The target is a lysozyme inhibitor LprI family protein from Burkholderiaceae.

Target sequence (residues cited without a prefix): MDLYKQCRDKTTTAQQRTCFPAAVQQSEIELAAAEQDTRADLEELEAVSQGSRALRPVQAFDEAARAFRAFREAERQRVLTSYGSGNGGGLAAAETVIRMNLERADALAEEASTR

Starting antibody Fv (heavy chain H: and light chain L:, each numbered sequentially): VH: QVQLVQSGAEVKKPGSSVKVSCKASGGILIADAIGWVRQAPGQGLEWVGSVKPILEKLNYARKFQGRVTITADKSSNIAYMELTSLRFEDTAVYYCARYNVRRRRARRRGGRREPTVWGQGTTVTVSS VL: QSALTQPPSASGSPGQSVTISCTGTYNDIKEMDSVSWYQQHAGKVPKLMIFEVSNRASGVPDRFSGSKSGNTASLTVSGLQAEDEADYYCSSIDFKNHRLVFGGGTKLTVL

Here is the predicted structure of the unmutated complex.
């Protein structure tokens, strides 16, 4: 399904403007939920294993989360500016952020399923 | 609230194919799966397969692998299920459903899942 | 082998309580945290009664309740009425395979 097609099918400009940001925001909520669950798993790992705690998996996760956000913003800008002064850059950049968020959230959730 | 509207009833001959559509409206379907479930007359509910539309992740029940194709139309917010080489036992009501597939570790304030949403069903009759 | 096991039938007299069990056997659904219950009258489409173990769907009377213990979820129908005679299906989510899983159904008879 095409989430941006759903937004483009709204009949007013105001509805369209609120739909596209809402889709991005929802993808960020999905990412945050997956991150919170993964982080909690790692906190438990540190609580039950002193050897694991010494490796600092929660700190490593937080560093990876920050790096992901930095890369996501850089990629958003790369996509946005690749359209130059033409149409569609804002929509393409939003689609990129949504896909990156959902791919990351799925990857984190899949790790949880194997434990 | 997301609503799912399915295509109309179909009568098909053995050996042919059917393609059922499921149009989502009302909400934004970001992370959920769209799945297909069937019920033959007098029988229970049977999952056929699913797609996560944005990332196009597909899963099929082993029983249907090789005969079923689930797709999502990126331009129209419609998912499809196509079942080929139809047999008499494929006579059933076919439902689409939207459901969350993210495992939750712990409950969060405001973190309760929304219930599975179902389409109205599409009757497929395989008859000579 | 079914991933969710239900008894094939259950019965009770009007006014009594009946409990229908649903037991998960897969690692991916054993926790039973996502169990839903559906009611289906003969010739009708299934109706959602309970979701996420214990939450009643809109319009479902208080006499329907859900719970779980270990890998077994339960639907309890109290104050049994003739209209409760139906098939009842449990369902869970196999998160690894993105699959809706169903029990085989329980025919509830009101005596």
């Amino acid at each position: 399904m095409d989430l941006y097609k759903q937004c483009r099918d709204k009949t007013t400009t105001a509805q369209q403007r609120t739909c596209f940001p809402a889709a991005v925001q929802q993808s960020e909520i999905e990412l945050a939920a997956a991150e919170q669950d993964t982080r909690a798993d790692l906190e438990e790992l540190e609580a039950v294993s002193q050897g694991s705690r010494a490796l600092r998996p929660v700190q490593a996760f937080d560093e990876a989360a920050r790096a992901f956000r930095a890369f996501r913003e850089a990629e958003r800008q790369r996509v946005l500016t690749s359209y130059g002064s033409g149409n569609g850059g804002g929509l393409a950049a939003a689609e990129t952020v949504i896909r990156m968020n959902l791919e990351r959230a799925d990857a984190l959730a899949e790790e949880a399923s194997t434990r | 609230q997301v609503q799912l509207v399915q295509s109309g009833a179909e009568v098909k001959k053995p050996g042919s194919s059917v393609k059922v559509s499921c149009k989502a409206s009302g909400g934004i379907l970001i992370a959920d799966a769209i799945g297909w479930v069937r019920q033959a007359p007098g029988q229970g509910l049977e999952w056929v397969g699913s797609v996560k539309p944005i990332l196009e992740k597909l899963n099929y029940a082993r029983k249907f692998q090789g005969r079923v194709t689930i797709t999502a139309d990126k331009s129209s917010n419609i998912a499809y299920m196509e079942l080929t080489s139809l047999r008499f036992e494929d006579t059933a009501v076919y439902y689409c459903a939207r459901y969350n597939v993210r495992r939750r570790r712990a409950r969060r304030r405001g973190g309760r899942r929304e219930p599975t949403v179902w389409g109205q069903g599409t009757t497929v009759t395989v008859s000579s | 082998q079914s991933a969710l096991t239900q008894p094939p039938s259950a019965s009770g007299s009007p006014g009594q309580s009946v409990t229908i069990s649903c037991t998960g056997t897969y690692n991916d659904i054993k926790e039973m945290d996502s169990v839903s219950w559906y009611q289906q009258h003969a010739g009708k489409v299934p109706k959602l009664m309970i979701f996420e173990v214990s939450n009643r769907a809109s319009g479902v009377p208080d006499r329907f309740s859900g719970s779980k213990s270990g890998n077994t979820a339960s639907l309890t129908v109290s104050g049994l009425q003739a209209e409760d005679e139906a098939d009842y299906y449990c369902s869970s989510i196999d998160f690894k395979n993105h699959r809706l899983v169903f029990g085989g159904g329980t025919k509830l008879t009101v005596l």

All structures and binding outcomes here were predicted by computer, not measured.

## Variant 1

Change: H:L55Y. Predicted effect on the binder's hold on the target: far looser. In CDR-H2, H:L55 had rested against target R99, L102 and E103. The variant could not be placed reliably, so the reason is an inference: tyrosine's long ring and polar hydroxyl may have fitted poorly where leucine had covered helical surface.

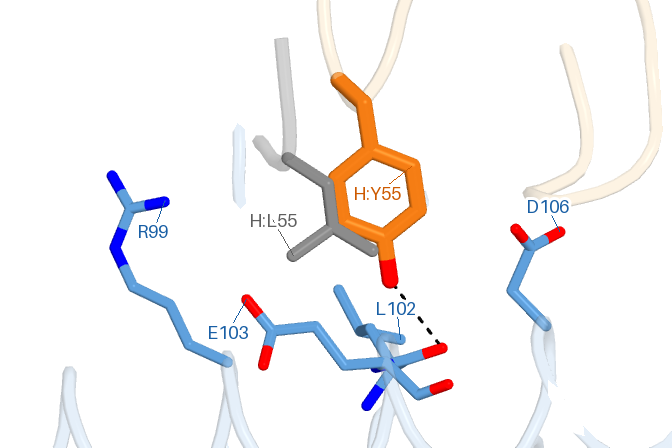
H:L55Y, with the old side chain in gray, the new in orange, and target R99, L102, E103 and D106 in blue. Throughout, dashed lines are the polar contacts of just the one model drawn; a bond that most other predictions lack is treated as absent in the text.

## Variant 2

As far as predicted binding went, H:I54D + H:L55K + H:R102Y + H:R108F was highly detrimental. H:I54 and H:L55 had both covered target L102, while in CDR-H3, H:R102 and H:R108 had formed salt bridges with E30 and D37 respectively. No dependable pose emerged. Adding charge to a hydrophobic patch and removing it opposite acidic residues could each have hurt.

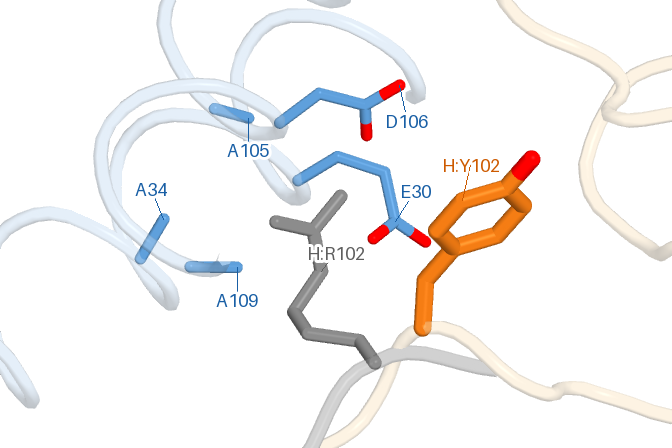
H:R102Y, overlaid on the earlier pose, near target E30, D106 and A109.

## Variant 3

With H:L29F + H:I30L + H:L55D + H:K57N, the prediction was much looser binding. In CDR-H1, H:L29 had only grazed the target, but H:I30 had nestled against L3, A23, Q26, S27 and L102. The CDR-H2 swaps removed the salt bridges from H:K57 to D106 and E110 and put an acid where H:L55 had met E103. Repulsion there was plausible, though the variant's placement was uncertain.

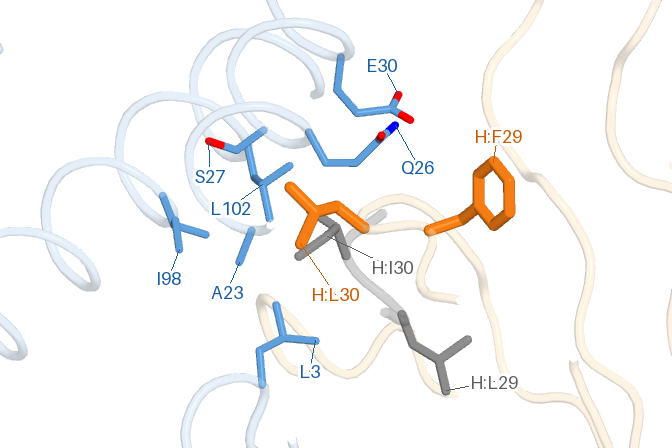
H:I30L + H:L29F, overlaid on the earlier pose, near target L3, A23, Q26 and L102.

## Variant 4

Change: H:I28T + H:I30L + H:A31I + H:P115R. Predicted effect on the binder's hold: tighter. The pose shifted, and H:I31 reached Q26, S27, E30 and L102, where alanine had met only E30. H:R115 paired with E30, whereas proline had made no lasting contact, and H:T28 and H:L30 touched the target more lightly than their predecessors.

Elsewhere, framework H:K74 gained a salt bridge to E95, H:I54 reached E95 but lost its backbone hydrogen bond to R99, and H:K57 lost its salt bridges. The new packing and charge pairing probably outweighed the losses, though no single swap could be credited. This became the working design.

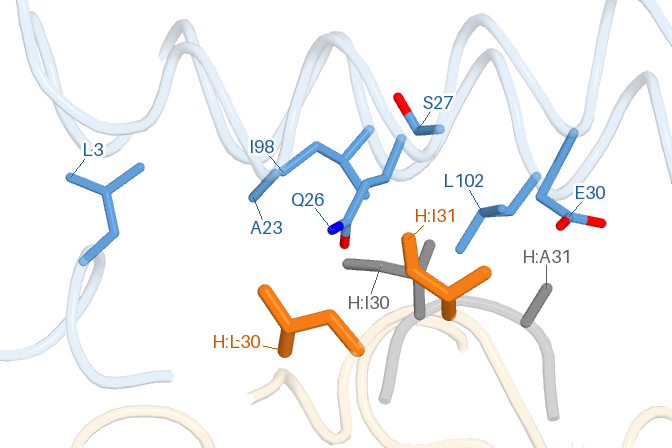
H:A31I + H:I30L near target Q26, S27, E30 and L102.

## Variant 5

For predicted binding, L:K30R was about neutral. This CDR-L1 side chain moved its hydrogen bond from the backbone of target R115 to that of S113, apparently an even trade between similar donors. The swap was not kept.

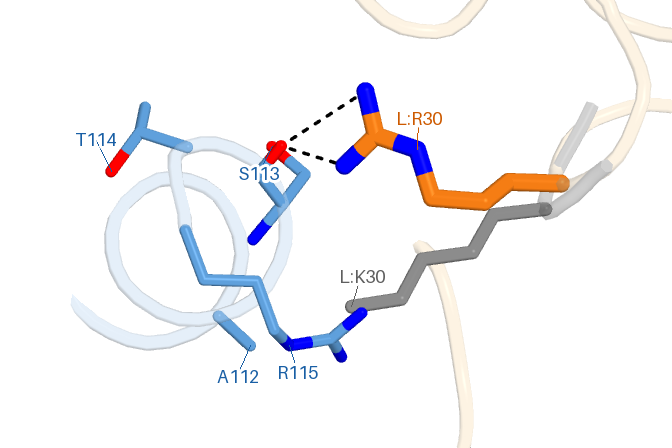
L:K30R near target A112, S113, T114 and R115.

## Variant 6

Introducing H:G26N + H:T28R + H:R104F gave far looser predicted binding. H:G26 and H:T28 had merely brushed D2 and Q26, but H:R104 had lain against A33 and formed a salt bridge with D37. Phenylalanine cannot pair with an acid, a likely cost, although without a trustworthy pose the CDR-H1 swaps could not be cleared.

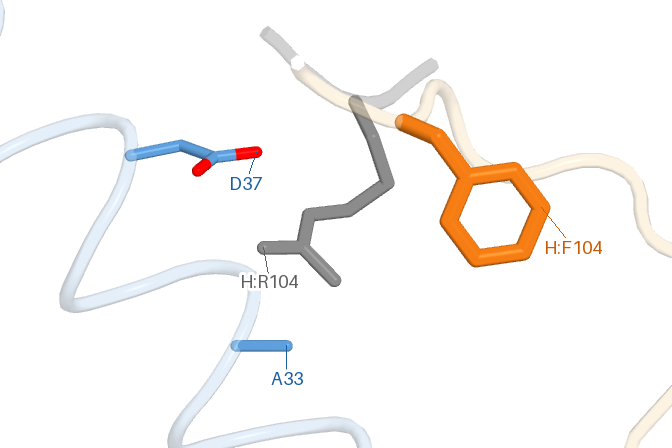
H:R104F, overlaid on the earlier pose, near target A33 and D37.

## Variant 7

Change: H:I54F + H:R105E + H:R108Y. Modelled effect on the binder's hold: far looser, with no settled pose. H:I54 had fitted against E95, I98 and R99, H:R105 had paired with D41 and E44, and H:R108 with D37. Glutamate would probably be repelled by that acidic stretch, tyrosine offered it no charge, and phenylalanine may have crowded the isoleucine's site.

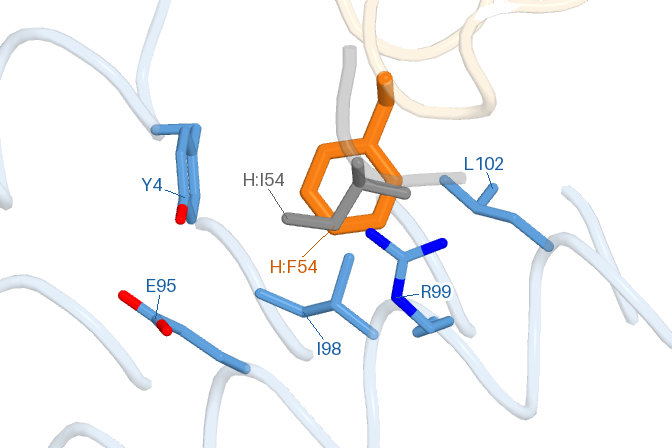
H:I54F near target Y4, E95, I98, R99 and L102.

## Variant 8

As far as computed binding went, H:R102N was strongly detrimental. The arginine had bridged E30 and D106 while lying along A105 and A109. Short, neutral asparagine presumably could not span those acids, and the variant found no reliable placement. This lone swap showed how much the prediction depended on H:R102.

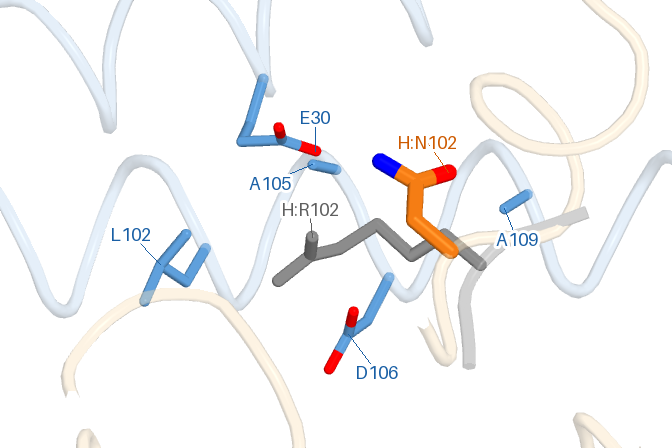
H:R102N, overlaid on the earlier pose, near target E30, A105, D106 and A109.

## Variant 9

With H:I31G, the prediction was far tighter binding. Isoleucine's packing against Q26, S27, E30 and L102 gave way to a backbone hydrogen bond to E30. H:L29 now met E30 and H:L30 met Q26 and S27, although H:I54 left E95 and H:R115 lost its salt bridge. Removing the side chain may have let the loop settle closer to the helix. This became the working design.

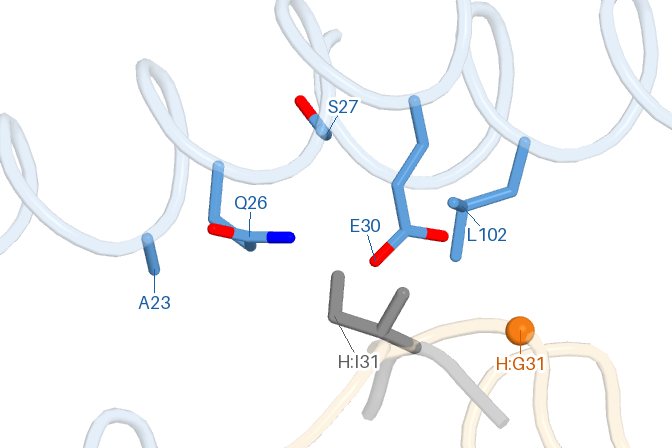
H:I31G near target Q26, S27, E30 and L102.

## Variant 10

Change: L:E31D. Predicted effect on the binder's hold: neither clearly tighter nor looser. Neither acid made lasting contact with the target from this CDR-L1 position, which probably explained the indifference. The working design kept glutamate.

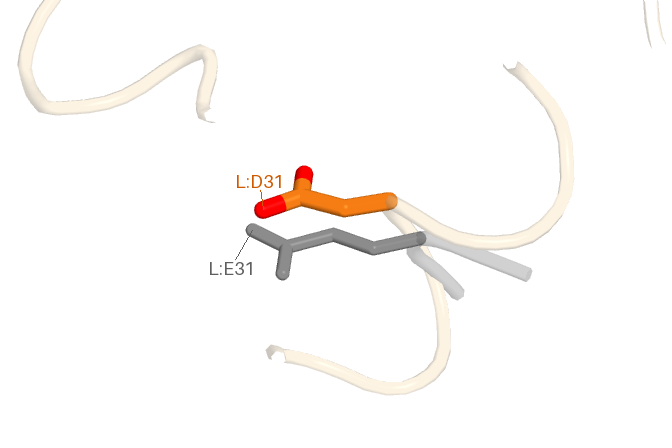
L:E31D, with no target residue close enough to be drawn.

## Variant 11

For predicted binding, H:G31I + H:K52R + L:H98Q was beneficial. In a shifted pose, the restored H:I31 lay against Q26, S27 and E30, replacing glycine's hydrogen bond and the contacts H:L29 and H:L30 had made there. H:R52 kept lysine's salt bridge to D106, and H:I54 gained packing against E95 and R99, though H:D32 came near the like-charged E30. Neither L:H98 nor L:Q98 engaged the target steadily.

The contacts did not clearly explain the gain. Since glycine had earlier beaten isoleucine, the best residue at H:31 may depend on the accompanying swaps. All three passed into the working design.

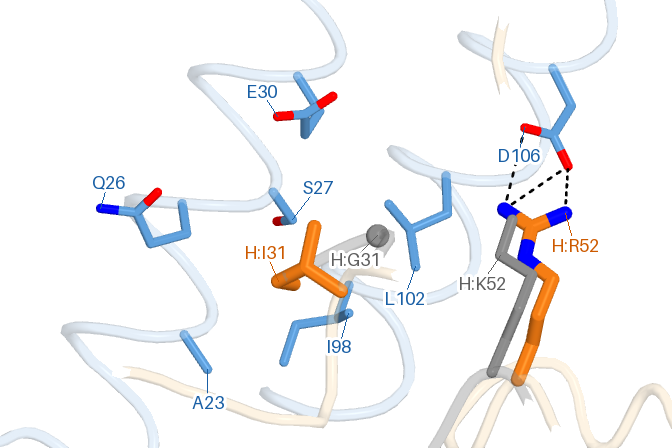
H:G31I + H:K52R, with the old binder overlaid on the new pose, near target Q26, S27, E30 and D106.

## Variant 12

Introducing H:L30V + H:R52N + H:I54V + H:R105Y gave much looser predicted binding and no dependable pose. The valines shortened side chains that had reached F20 and A23 (H:L30) and E95, I98 and R99 (H:I54). The other swaps removed the charges paired with D106, D41 and E44. Thinner packing and lost salt bridges may both have contributed.

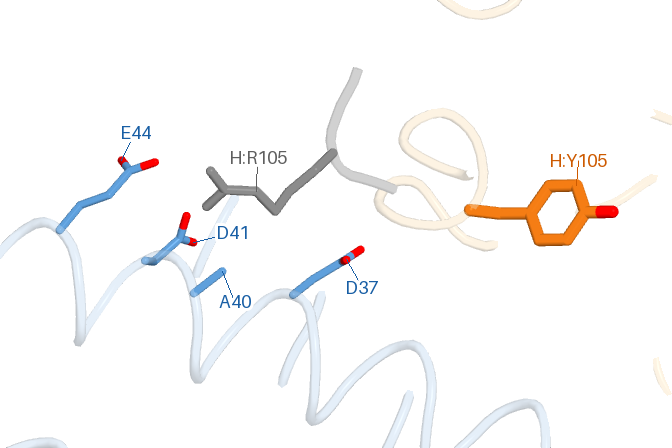
H:R105Y, overlaid on the earlier pose, near target D37, A40, D41 and E44.

## Variant 13

Change: H:R103E + H:R104K + H:R105Y + L:K30Y. Computed effect on the binder's hold: far looser. H:E103 lost arginine's contact with S113, H:K104 only skimmed D37, and H:Y105 gave up D37, A40, D41 and E44. L:Y30 lost a faint contact with the target's C-terminal end. The pose shifted and H:K57 regained D106, but this apparently could not offset a less positive CDR-H3 facing an acidic helix.

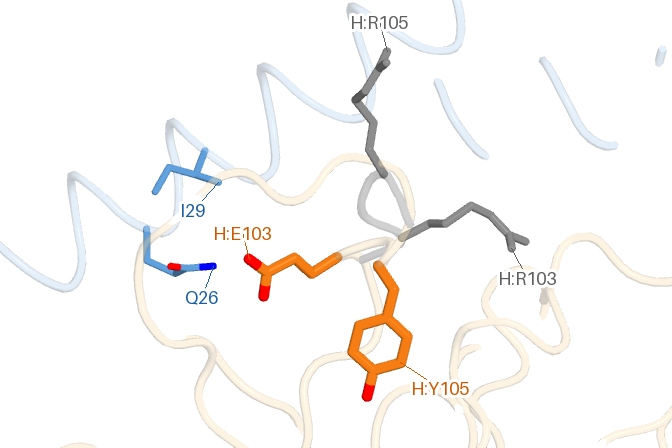
H:R105Y + H:R103E, with the old binder overlaid on the new pose and target Q26 and I29 drawn.

## Variant 14

As far as predicted binding went, H:G27L + H:L30V + H:R102F was highly detrimental. H:L27 and H:V30 made no stable contact, where glycine had brushed Y4 and leucine had met F20 and A23. H:F102 lay against E30, L102, A105 and D106 but could not form arginine's salt bridges. The pose moved, with H:R104 switching from D37 to E30. Together with H:R102N, this suggested that the site needed charge as well as bulk.

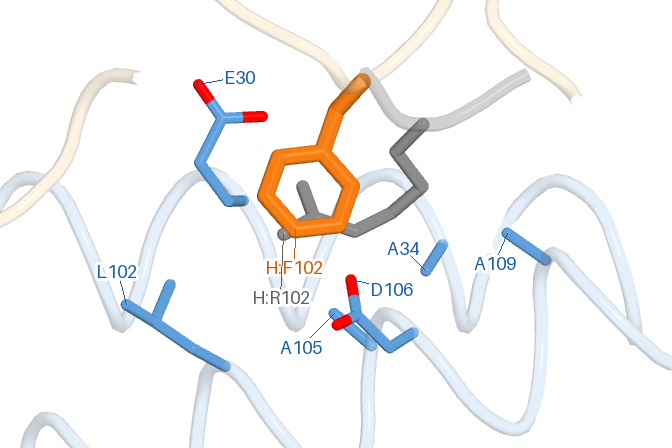
H:R102F near target E30, L102, A105 and D106.

## Variant 15

With H:L30I + H:I31V + H:L55F, the prediction was looser binding. H:I30 lost leucine's contact with F20 and only grazed A23, I98 and L102. H:V31 kept Q26 and S27 but traded E30 for L102, and H:F55 retained leucine's partners. All three stayed hydrophobic, so side-chain shape probably mattered, though the swaps were not tested separately.

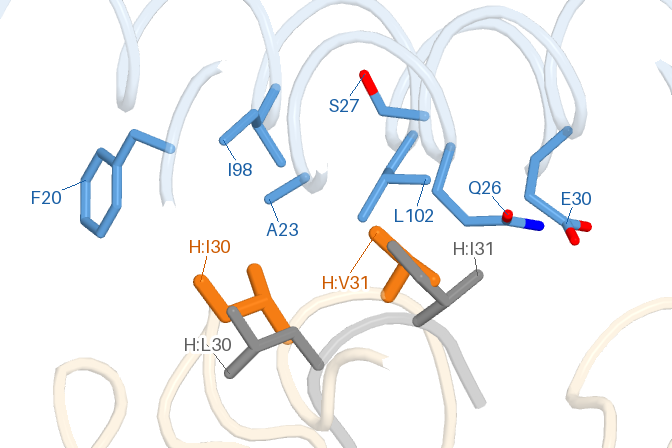
H:I31V + H:L30I near target F20, A23, Q26, S27 and E30.

## The final design

The best design was variant 11, predicted to bind far better than the start. It carried H:I28T + H:I30L + H:A31I + H:K52R + H:P115R + L:H98Q.

Final sequence: VH: QVQLVQSGAEVKKPGSSVKVSCKASGGTLLIDAIGWVRQAPGQGLEWVGSVRPILEKLNYARKFQGRVTITADKSSNIAYMELTSLRFEDTAVYYCARYNVRRRRARRRGGRRERTVWGQGTTVTVSS VL: QSALTQPPSASGSPGQSVTISCTGTYNDIKEMDSVSWYQQHAGKVPKLMIFEVSNRASGVPDRFSGSKSGNTASLTVSGLQAEDEADYYCSSIDFKNQRLVFGGGTKLTVL

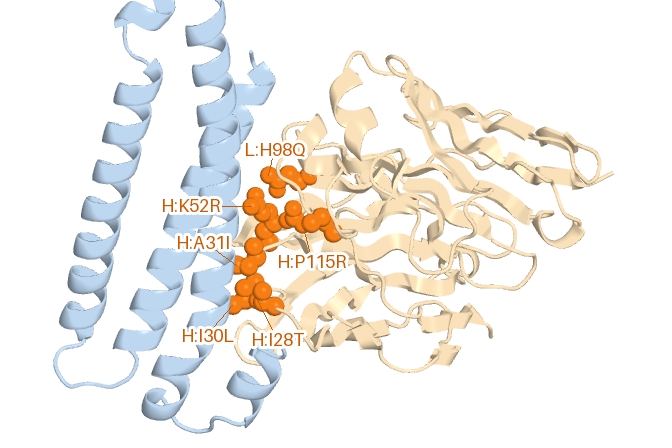
The whole final complex, with the target in pale blue, the binder in pale orange and side chains that differ from the start as orange spheres.

## What the target wants

The predictions favored long, positive heavy-chain side chains facing the target's acidic helices. H:R102, bridging E30 and D106, had the clearest support. H:R104 and H:R108 paired with D37, and H:R105 with D41 and E44, though these were only swapped in combinations. H:R52, H:K74 and H:R115 added salt bridges to D106, E95 and E30 respectively.

They also favored aliphatic packing: H:L30 against F20 and A23, and H:I54 and H:L55 along the helix from E95 to E103. H:31 could meet E30 through either isoleucine's side chain or glycine's backbone. The conservative light-chain swaps tried alone made little difference.

The predictions argued against replacing CDR-H3 arginines with neutral or acidic residues, and against tyrosine at H:55. Combinations that put charges or aromatic rings at H:54 or H:55, or valine at H:30, also fared poorly.